The target is a Crinkler effector protein N-terminal domain-containing protein from Phytophthora.

Target sequence: MVALYCAVVGVAGSAFPVDIDENKSVGHLKKAIAEDQKCDFAASKLQLYLVKKGGTWLKSKDLLMMRKGEIPGEDESHYMNEELEDPTDKICTKFPSTIPDGTIHVLVVVPEEESGRKREDEQSRHQQEAKEQRYR

Starting binder sequence: GAKRVQREAARVLREAYRILESASDEEFLREYDRMLDKFERERKRLRRLRRERGVSPPQKIFSYMLEGWLDEANELFNRRFFRVIRKRRRQ

Structure prediction before any mutation:
């Protein structure tokens, strides 16, 4: 059993842990993430990426700075260069048994159709609420 | 190029957090509409970037992350906006 820290790309929120048996597959990891996030679409639609740069995991503190626009001079896309494409791959072959504290391990990409729809609905509701408040 | 679009989005994020951290409520209200327009403009630019040919998968993912962070800043702006408006009504 290992805890993997995941972050959903394109959605507000912080990283969240997912506990998984290291002998389980990437496909099981997708299911675990979908259950934790209460997805209303098939878990197989999730795309997962390892968050490593030159063998080093992304630090949670660095992610916090990046979300405020404080992006280091290096190309941050290097962290996202390995997709977990094969759902049959085992967790133990993709992740070491020891992972440094304070790191993010998995980026979760949600289908653009689902992400875009939810984002648009939320923005429309907030903008309408803002207009109603100002109109008073 | 991809780097330029991403740098512009990052600049808007820095501006947003500077305003959130340092602006008075009065200054914030004056900036609110302008910043919401900037958030939407940059999100549209990032969506367009992801659909272009020649953009690598890592660049597409980073553009998607930037879009999400712009959404988060937008949410923080909306939450402060409603908090400020409610406070002024009580006065």
């Amino acid at each position: 059993m290992v805890a993997l820290y995941c972050a959903v790309v394109g959605v507000a929120g912080s990283a969240f842990p997912v506990d998984i048996d290291e002998n389980k597959s990437v496909g099981h990891l997708k299911k675990a993430i979908a259950e934790d996030q209460k997805c209303d679409f098939a878990a197989s639609k999730l795309q997962l990426y390892l968050v490593k740069k030159g063998g080093t995991w992304l630090k949670s503190k660095d992610l916090l700075m990046m979300r405020k626009g404080e992006i280091p001079g290096e190309d941050e896309s290097h962290y996202m260069n390995e997709e977990l494409e094969d759902p049959t791959d085992k967790i133990c072959t993709k992740f070491p048994s020891t992972i440094p504290d304070g790191t993010i391990h998995v980026l979760v990409v949600v289908p653009e159709e689902e992400s875009g729809r939810k984002r648009e609905d939320e923005q429309s509701r907030h903008q309408q609420e803002a207009k109603e408040q100002r109109y008073r | 190029g991809a780097k330029r679009v991403q740098r512009e989005a990052a600049r808007v994020l820095r501006e947003a957090y500077r305003i959130l951290e340092s602006a008075s409520d009065e200054e914030f209200l004056r900036e609110y509409d302008r910043m919401l327009d900037k958030f939407e403009r940059e999100r549209k630019r990032l969506r367009r970037l992801r659909r272009e040919r020649g953009v690598s998968p890592p660049q597409k993912i980073f553009s998607y992350m930037l879009e999400g962070w712009l959404d988060e800043a937008n949410e923080l702006f909306n939450r402060r906006f409603f908090r400020v408006i409610r406070k002024r009504r009580r006065q």

All structures and outcomes here come from computation, and none has been measured in an experiment.

## Mutant 1: E75N

The first swap replaces Glu75, which lies on the binder's third helix and makes no steady target contact. The model suggests that E75N raises affinity, so it is carried forward. Asn75 hydrogen-bonds to the target's Gln123, while the binder's Arg47 trades an unfavorable approach to target Arg119 for a salt bridge with Glu120. Either the new contacts or the removal of a negative charge could be responsible.

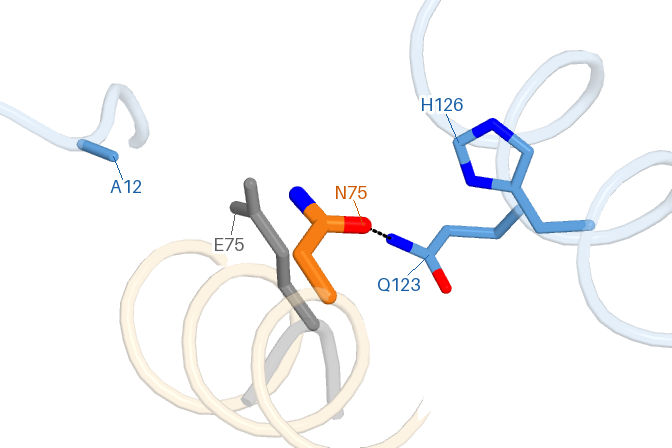
E75N beside the target's Ala12, Gln123 and His126, with the old side chain gray, the new one orange and target residues blue. Only one of the repeated predictions is pictured each time, with dashes for its possible hydrogen bonds; the text follows the consensus of the predictions, so the two can differ.

## Mutant 2: R14D

Arg14, on the binder's first helix, rests against the target's Gly69 and Glu70 and hydrogen-bonds to the backbone of Lys68 and Gly69. The R14D complex is predicted to be much weaker than that of the best design so far. No reliable binding pose emerges. Aspartate probably cannot match arginine's reach along this loop, and it may repel Glu70.

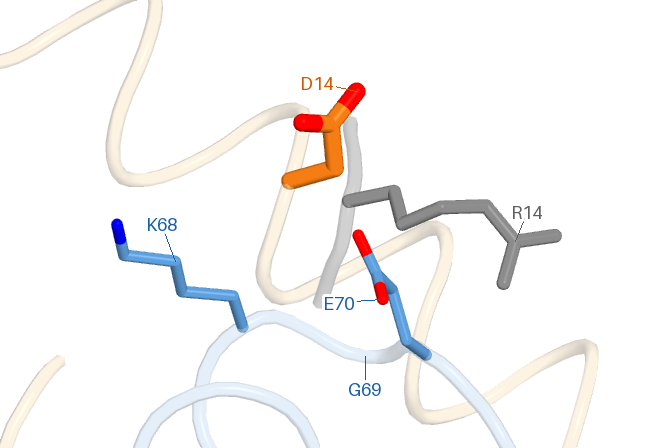
R14D with the target's Lys68, Gly69 and Glu70.

## Mutant 3: P58T

The binder's Pro58, early in the third helix, sits against the target's Ser77 and Met80. With P58T, predicted affinity falls. Thr58 hydrogen-bonds to target Asn81 but gives up proline's packing, and the binder's Ile61 slips away from target Val9 and Val109. A snug nonpolar fit seems worth more here than the added polar contact.

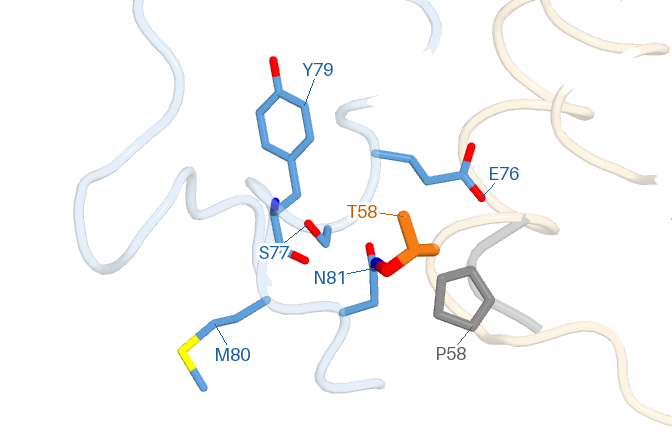
P58T among the target's Glu76, Ser77, Tyr79, Met80 and Asn81.

## Mutant 4: P57K

The neighboring binder residue, Pro57, has no consistent contact with the target. Giving the binder P57K is expected to improve binding, and the swap joins E75N in the best design so far. Lys57 forms a salt bridge with the target's Glu83 and a hydrogen bond with Tyr49. Its long, positively charged side chain likely helps by reaching partners that proline cannot.

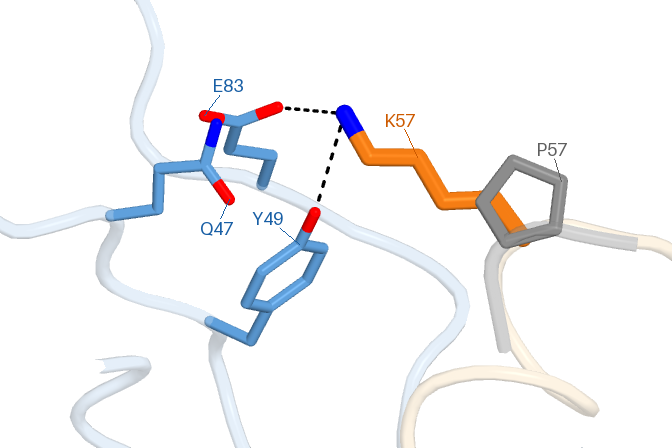
P57K near the target's Gln47, Tyr49 and Glu83.

## Mutant 5: D71A

Asp71, midway along the binder's third helix, lies against the target's Arg119 and hydrogen-bonds to Gln123. After D71A, the modelled interface is less stable, and the swap is dropped. Alanine only grazes those residues, although the binder's Asn74 picks up a hydrogen bond to Gln123. The cost may come from removing both packing and negative charge beside Arg119.

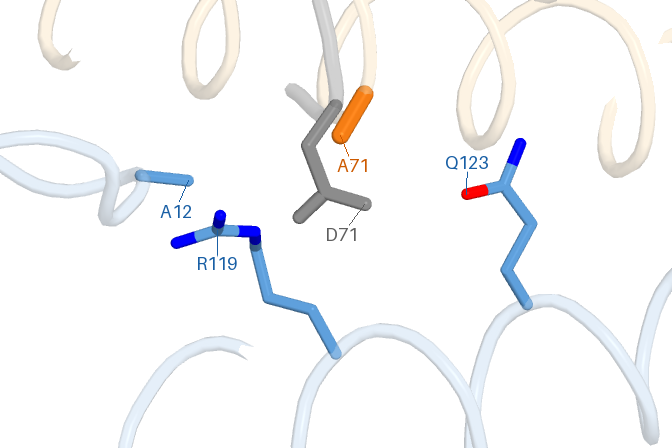
D71A with the target's Ala12, Arg119 and Gln123.

## Mutant 6: Y17W

On the binder's first helix, Tyr17 leans on the target's Lys68. The model suggests that Y17W leaves affinity about where it was, so tyrosine stays. Trp17 touches the same lysine, and farther away the binder's Asn78 meets target His126. Either aromatic ring can apparently support the lysine's aliphatic stem, with no evident reward for the larger one.

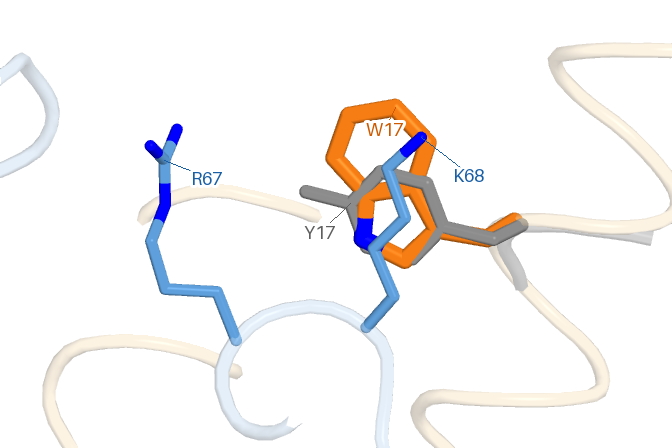
Y17W beside the target's Arg67 and Lys68.

## Mutant 7: N75M

In the best design so far, the binder's Asn75 now only brushes the target's His126. The N75M mutant is predicted to bind about as tightly, and it is not adopted. Methionine makes glancing contact with target Arg119 and Gln123, and the binder's Asp71 loses its hydrogen bond to Gln123. This suggests that neither that bond nor asparagine's amide is essential.

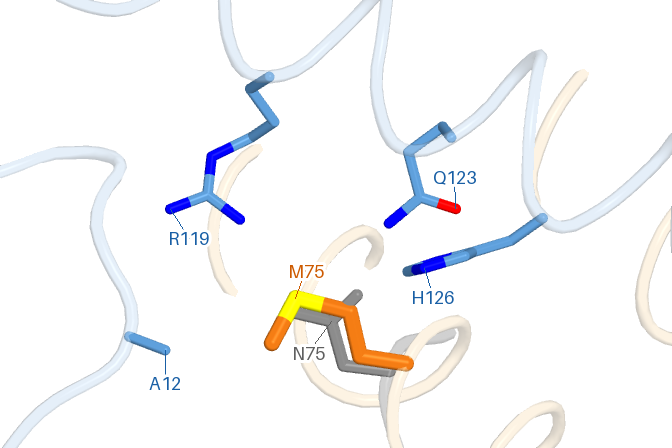
N75M near the target's Ala12, Arg119, Gln123 and His126.

## Mutant 8: W69D

Trp69, on the binder's third helix, nestles against Leu63, Met66 and Arg67 of a target helix. Predicted affinity drops sharply with W69D. Aspartate keeps contact only with Arg67, and the salt bridge from the binder's Glu72 to that arginine disappears. A small charged group is probably a poor cover for the hydrophobic surface that the indole ring buries.

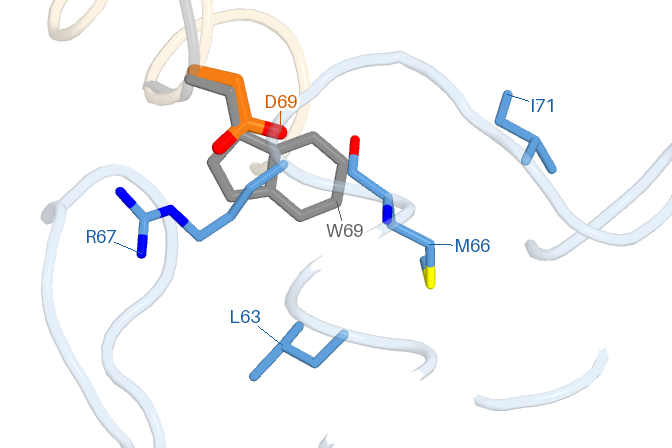
W69D with the target's Leu63, Met66, Arg67 and Ile71.

## Mutant 9: R89M

Near the binder's C-terminus, Arg89 hydrogen-bonds to the side chain and backbone of the target's Gln133, while lying close to the like-charged Arg136. Introducing R89M is expected to weaken binding. Methionine finds no lasting contact, and the binder's Phe82 loses touch with target Glu129. Arginine's hydrogen bonds appear to outweigh any repulsion from Arg136.

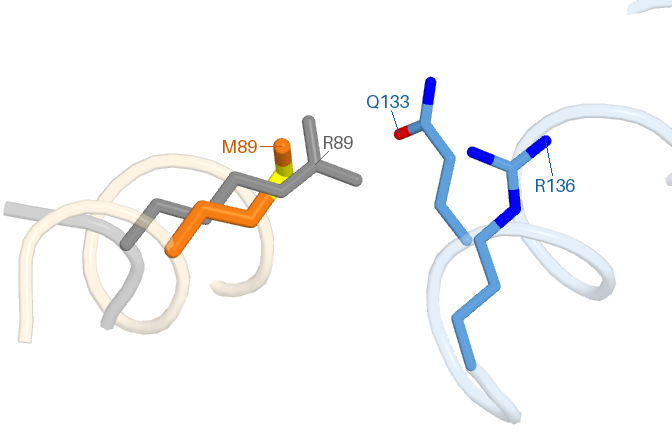
R89M beside the target's Gln133 and Arg136.

## Mutant 10: K57I

The binder's Lys57 pairs with the target's Glu83 and hydrogen-bonds to Tyr49. With K57I, the computed interface is far less stable. Isoleucine packs against Tyr49 but can form neither polar interaction, and the binder's Pro58 and Phe62 lose contact with target Asn81 and Ser77, respectively. Lysine outperforms both proline and isoleucine, which points to its charged tip as the useful feature.

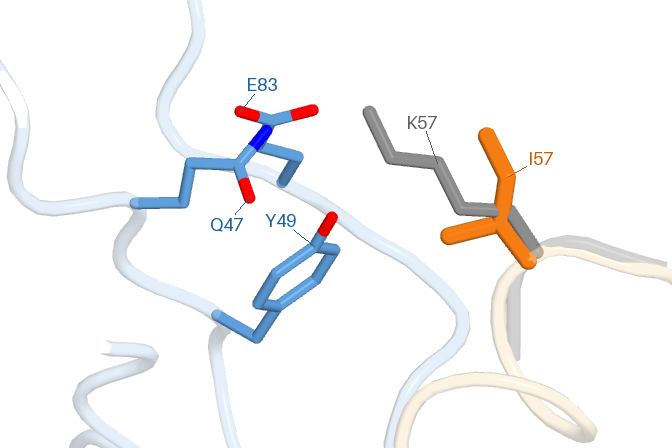
K57I near the target's Gln47, Tyr49 and Glu83.

## Mutant 11: N75V

This swap returns to the binder's Asn75 and its faint contact with the target's His126. The model suggests that N75V leaves affinity essentially unchanged, and asparagine remains. Valine has no steady partner on the target. Since asparagine, methionine and valine fare alike, the gain from E75N more likely reflects removing glutamate than adding a particular contact.

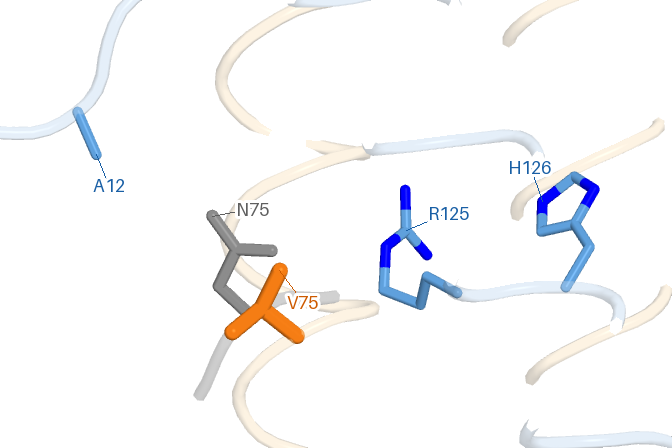
N75V with the target's Ala12, Arg125 and His126.

## Mutant 12: W69L

Here leucine replaces the binder's Trp69, whose ring covers the target's Leu63, Met66 and Arg67. The W69L mutant is predicted to bind far less tightly than the best design so far. The model cannot place it confidently on the target. Taken with W69D, this implies that hydrophobic character alone is insufficient and that the site needs tryptophan's size or flat shape.

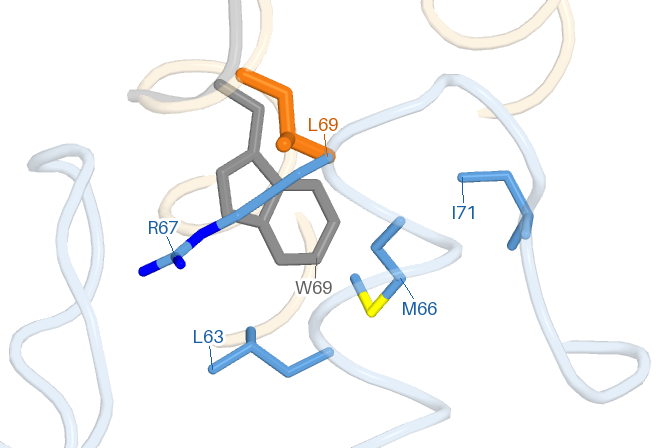
W69L with the target's Leu63, Met66, Arg67 and Ile71.

## Mutant 13: Y64R

Tyr64, on the binder's third helix, contacts the target's Val9, Gly10, Val109 and Glu112 and hydrogen-bonds to Ser115. Predicted affinity improves with Y64R, which is kept alongside E75N and P57K. Arg64 still packs against Val9 and Glu112 and adds a hydrogen bond to the backbone of Val110, while the binder's Ile61 regains target Val109. Arginine plausibly suits this mixed surface by combining a nonpolar stem with a hydrogen-bonding, positive tip near Glu112.

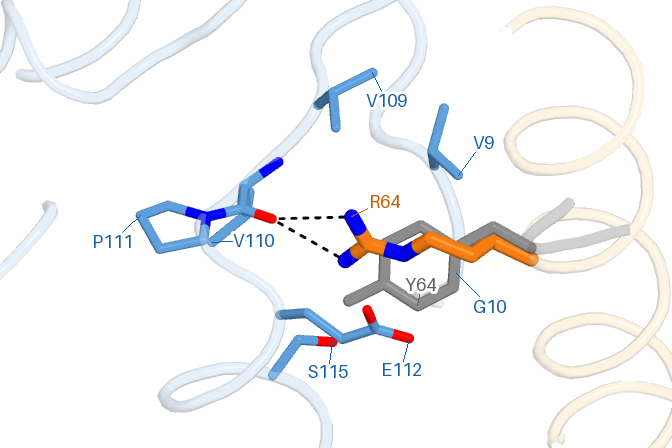
Y64R among the target's Val9, Gly10, Val109, Val110, Pro111, Glu112 and Ser115.

## Mutant 14: L13F

Leu13, on the binder's first helix, fits against the target's Gly69. Were the binder to take on L13F, the expected result would be a large loss of binding. Phenylalanine reaches target Arg67 as well as Gly69, but the binder's Ala10 loses Gly69 and its Arg14 loses the hydrogen bonds to the target backbone. The bulkier ring probably wedges the helix away from this loop.

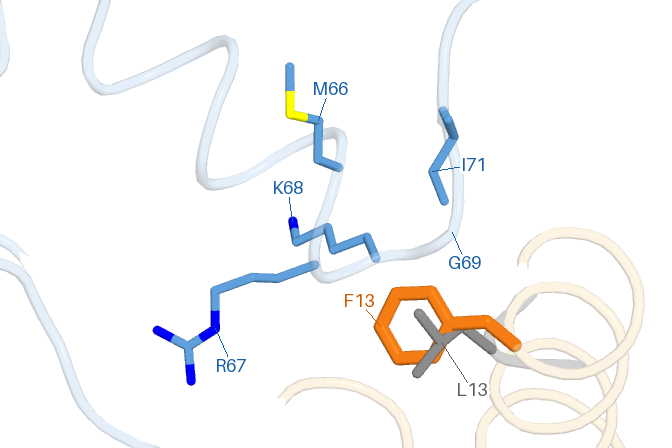
L13F beside the target's Met66, Arg67, Lys68, Gly69 and Ile71.

## Mutant 15: I61M

The binder's Ile61, on the third helix, occupies a hydrophobic patch formed by the target's Val9, Tyr49, Met80 and Val109. The modelled interface is less stable after I61M. Methionine retains the rest of the patch but misses Val9, as does the binder's Arg64. Isoleucine's branched, less flexible side chain may fill this space better.

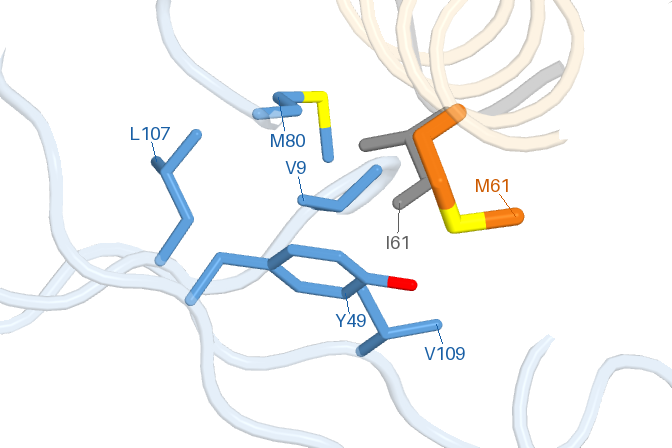
I61M among the target's Val9, Tyr49, Met80, Leu107 and Val109.

## Mutant 16: E72M

Glu72, on the binder's third helix, touches the target's Ala12 and forms a salt bridge with Arg67. The model suggests that E72M lowers affinity, so glutamate stays. Methionine packs against both residues but carries no charge. The lost salt bridge is the likeliest explanation.

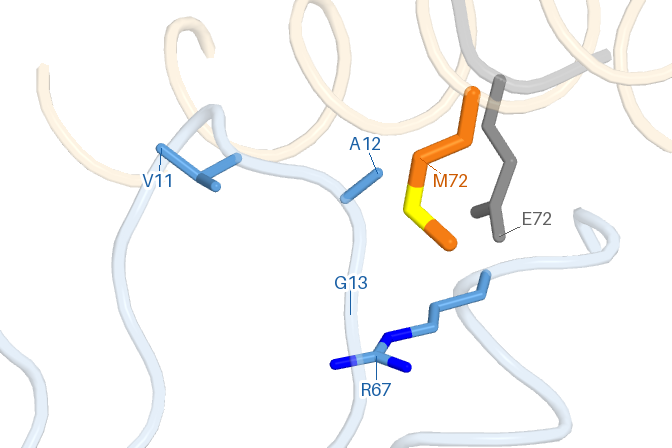
E72M with the target's Val11, Ala12, Gly13 and Arg67.

## The resulting design

The best design overall carries E75N, P57K and Y64R. It is predicted to bind much more tightly than the starting design, with a confidently modelled interface.

Final binder sequence: GAKRVQREAARVLREAYRILESASDEEFLREYDRMLDKFERERKRLRRLRRERGVSKPQKIFSRMLEGWLDEANNLFNRRFFRVIRKRRRQ

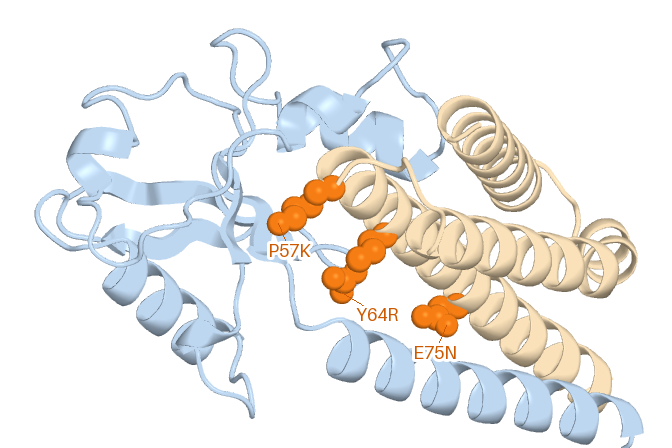
The whole final complex, with the target pale blue, the binder pale orange and the side chains that differ from the start as orange spheres.

## What the target favors

The predictions favor closely fitted nonpolar side chains on the binder's third helix: tryptophan at 69 against the target's Leu63, Met66 and Arg67, isoleucine at 61 against Val9, Tyr49, Met80 and Val109, and proline at 58 against Ser77 and Met80. The binder's Phe62, Met65, Phe81 and Phe82 also pack against the target, but their importance is untested.

Around this core, the model prefers charged side chains with specific partners. Binder positions 57, 64 and 89 favor lysine toward the target's Glu83, arginine toward Val110 and Glu112, and arginine toward Gln133, respectively. Positions 71 and 72 favor acidic residues facing target Arg119 and Arg67. On the first helix, leucine at 13 and arginine at 14 appear to maintain a close fit to the target's Gly69 loop.

The largest predicted losses come from shrinking binder residue 69, enlarging 13, making 14 acidic or making 57 hydrophobic. Uncharged replacements at 71, 72 and 89 are also disfavored. There is more freedom at position 17, which accepts tyrosine or tryptophan, and at 75, where each neutral residue tried serves about equally well and glutamate is best avoided.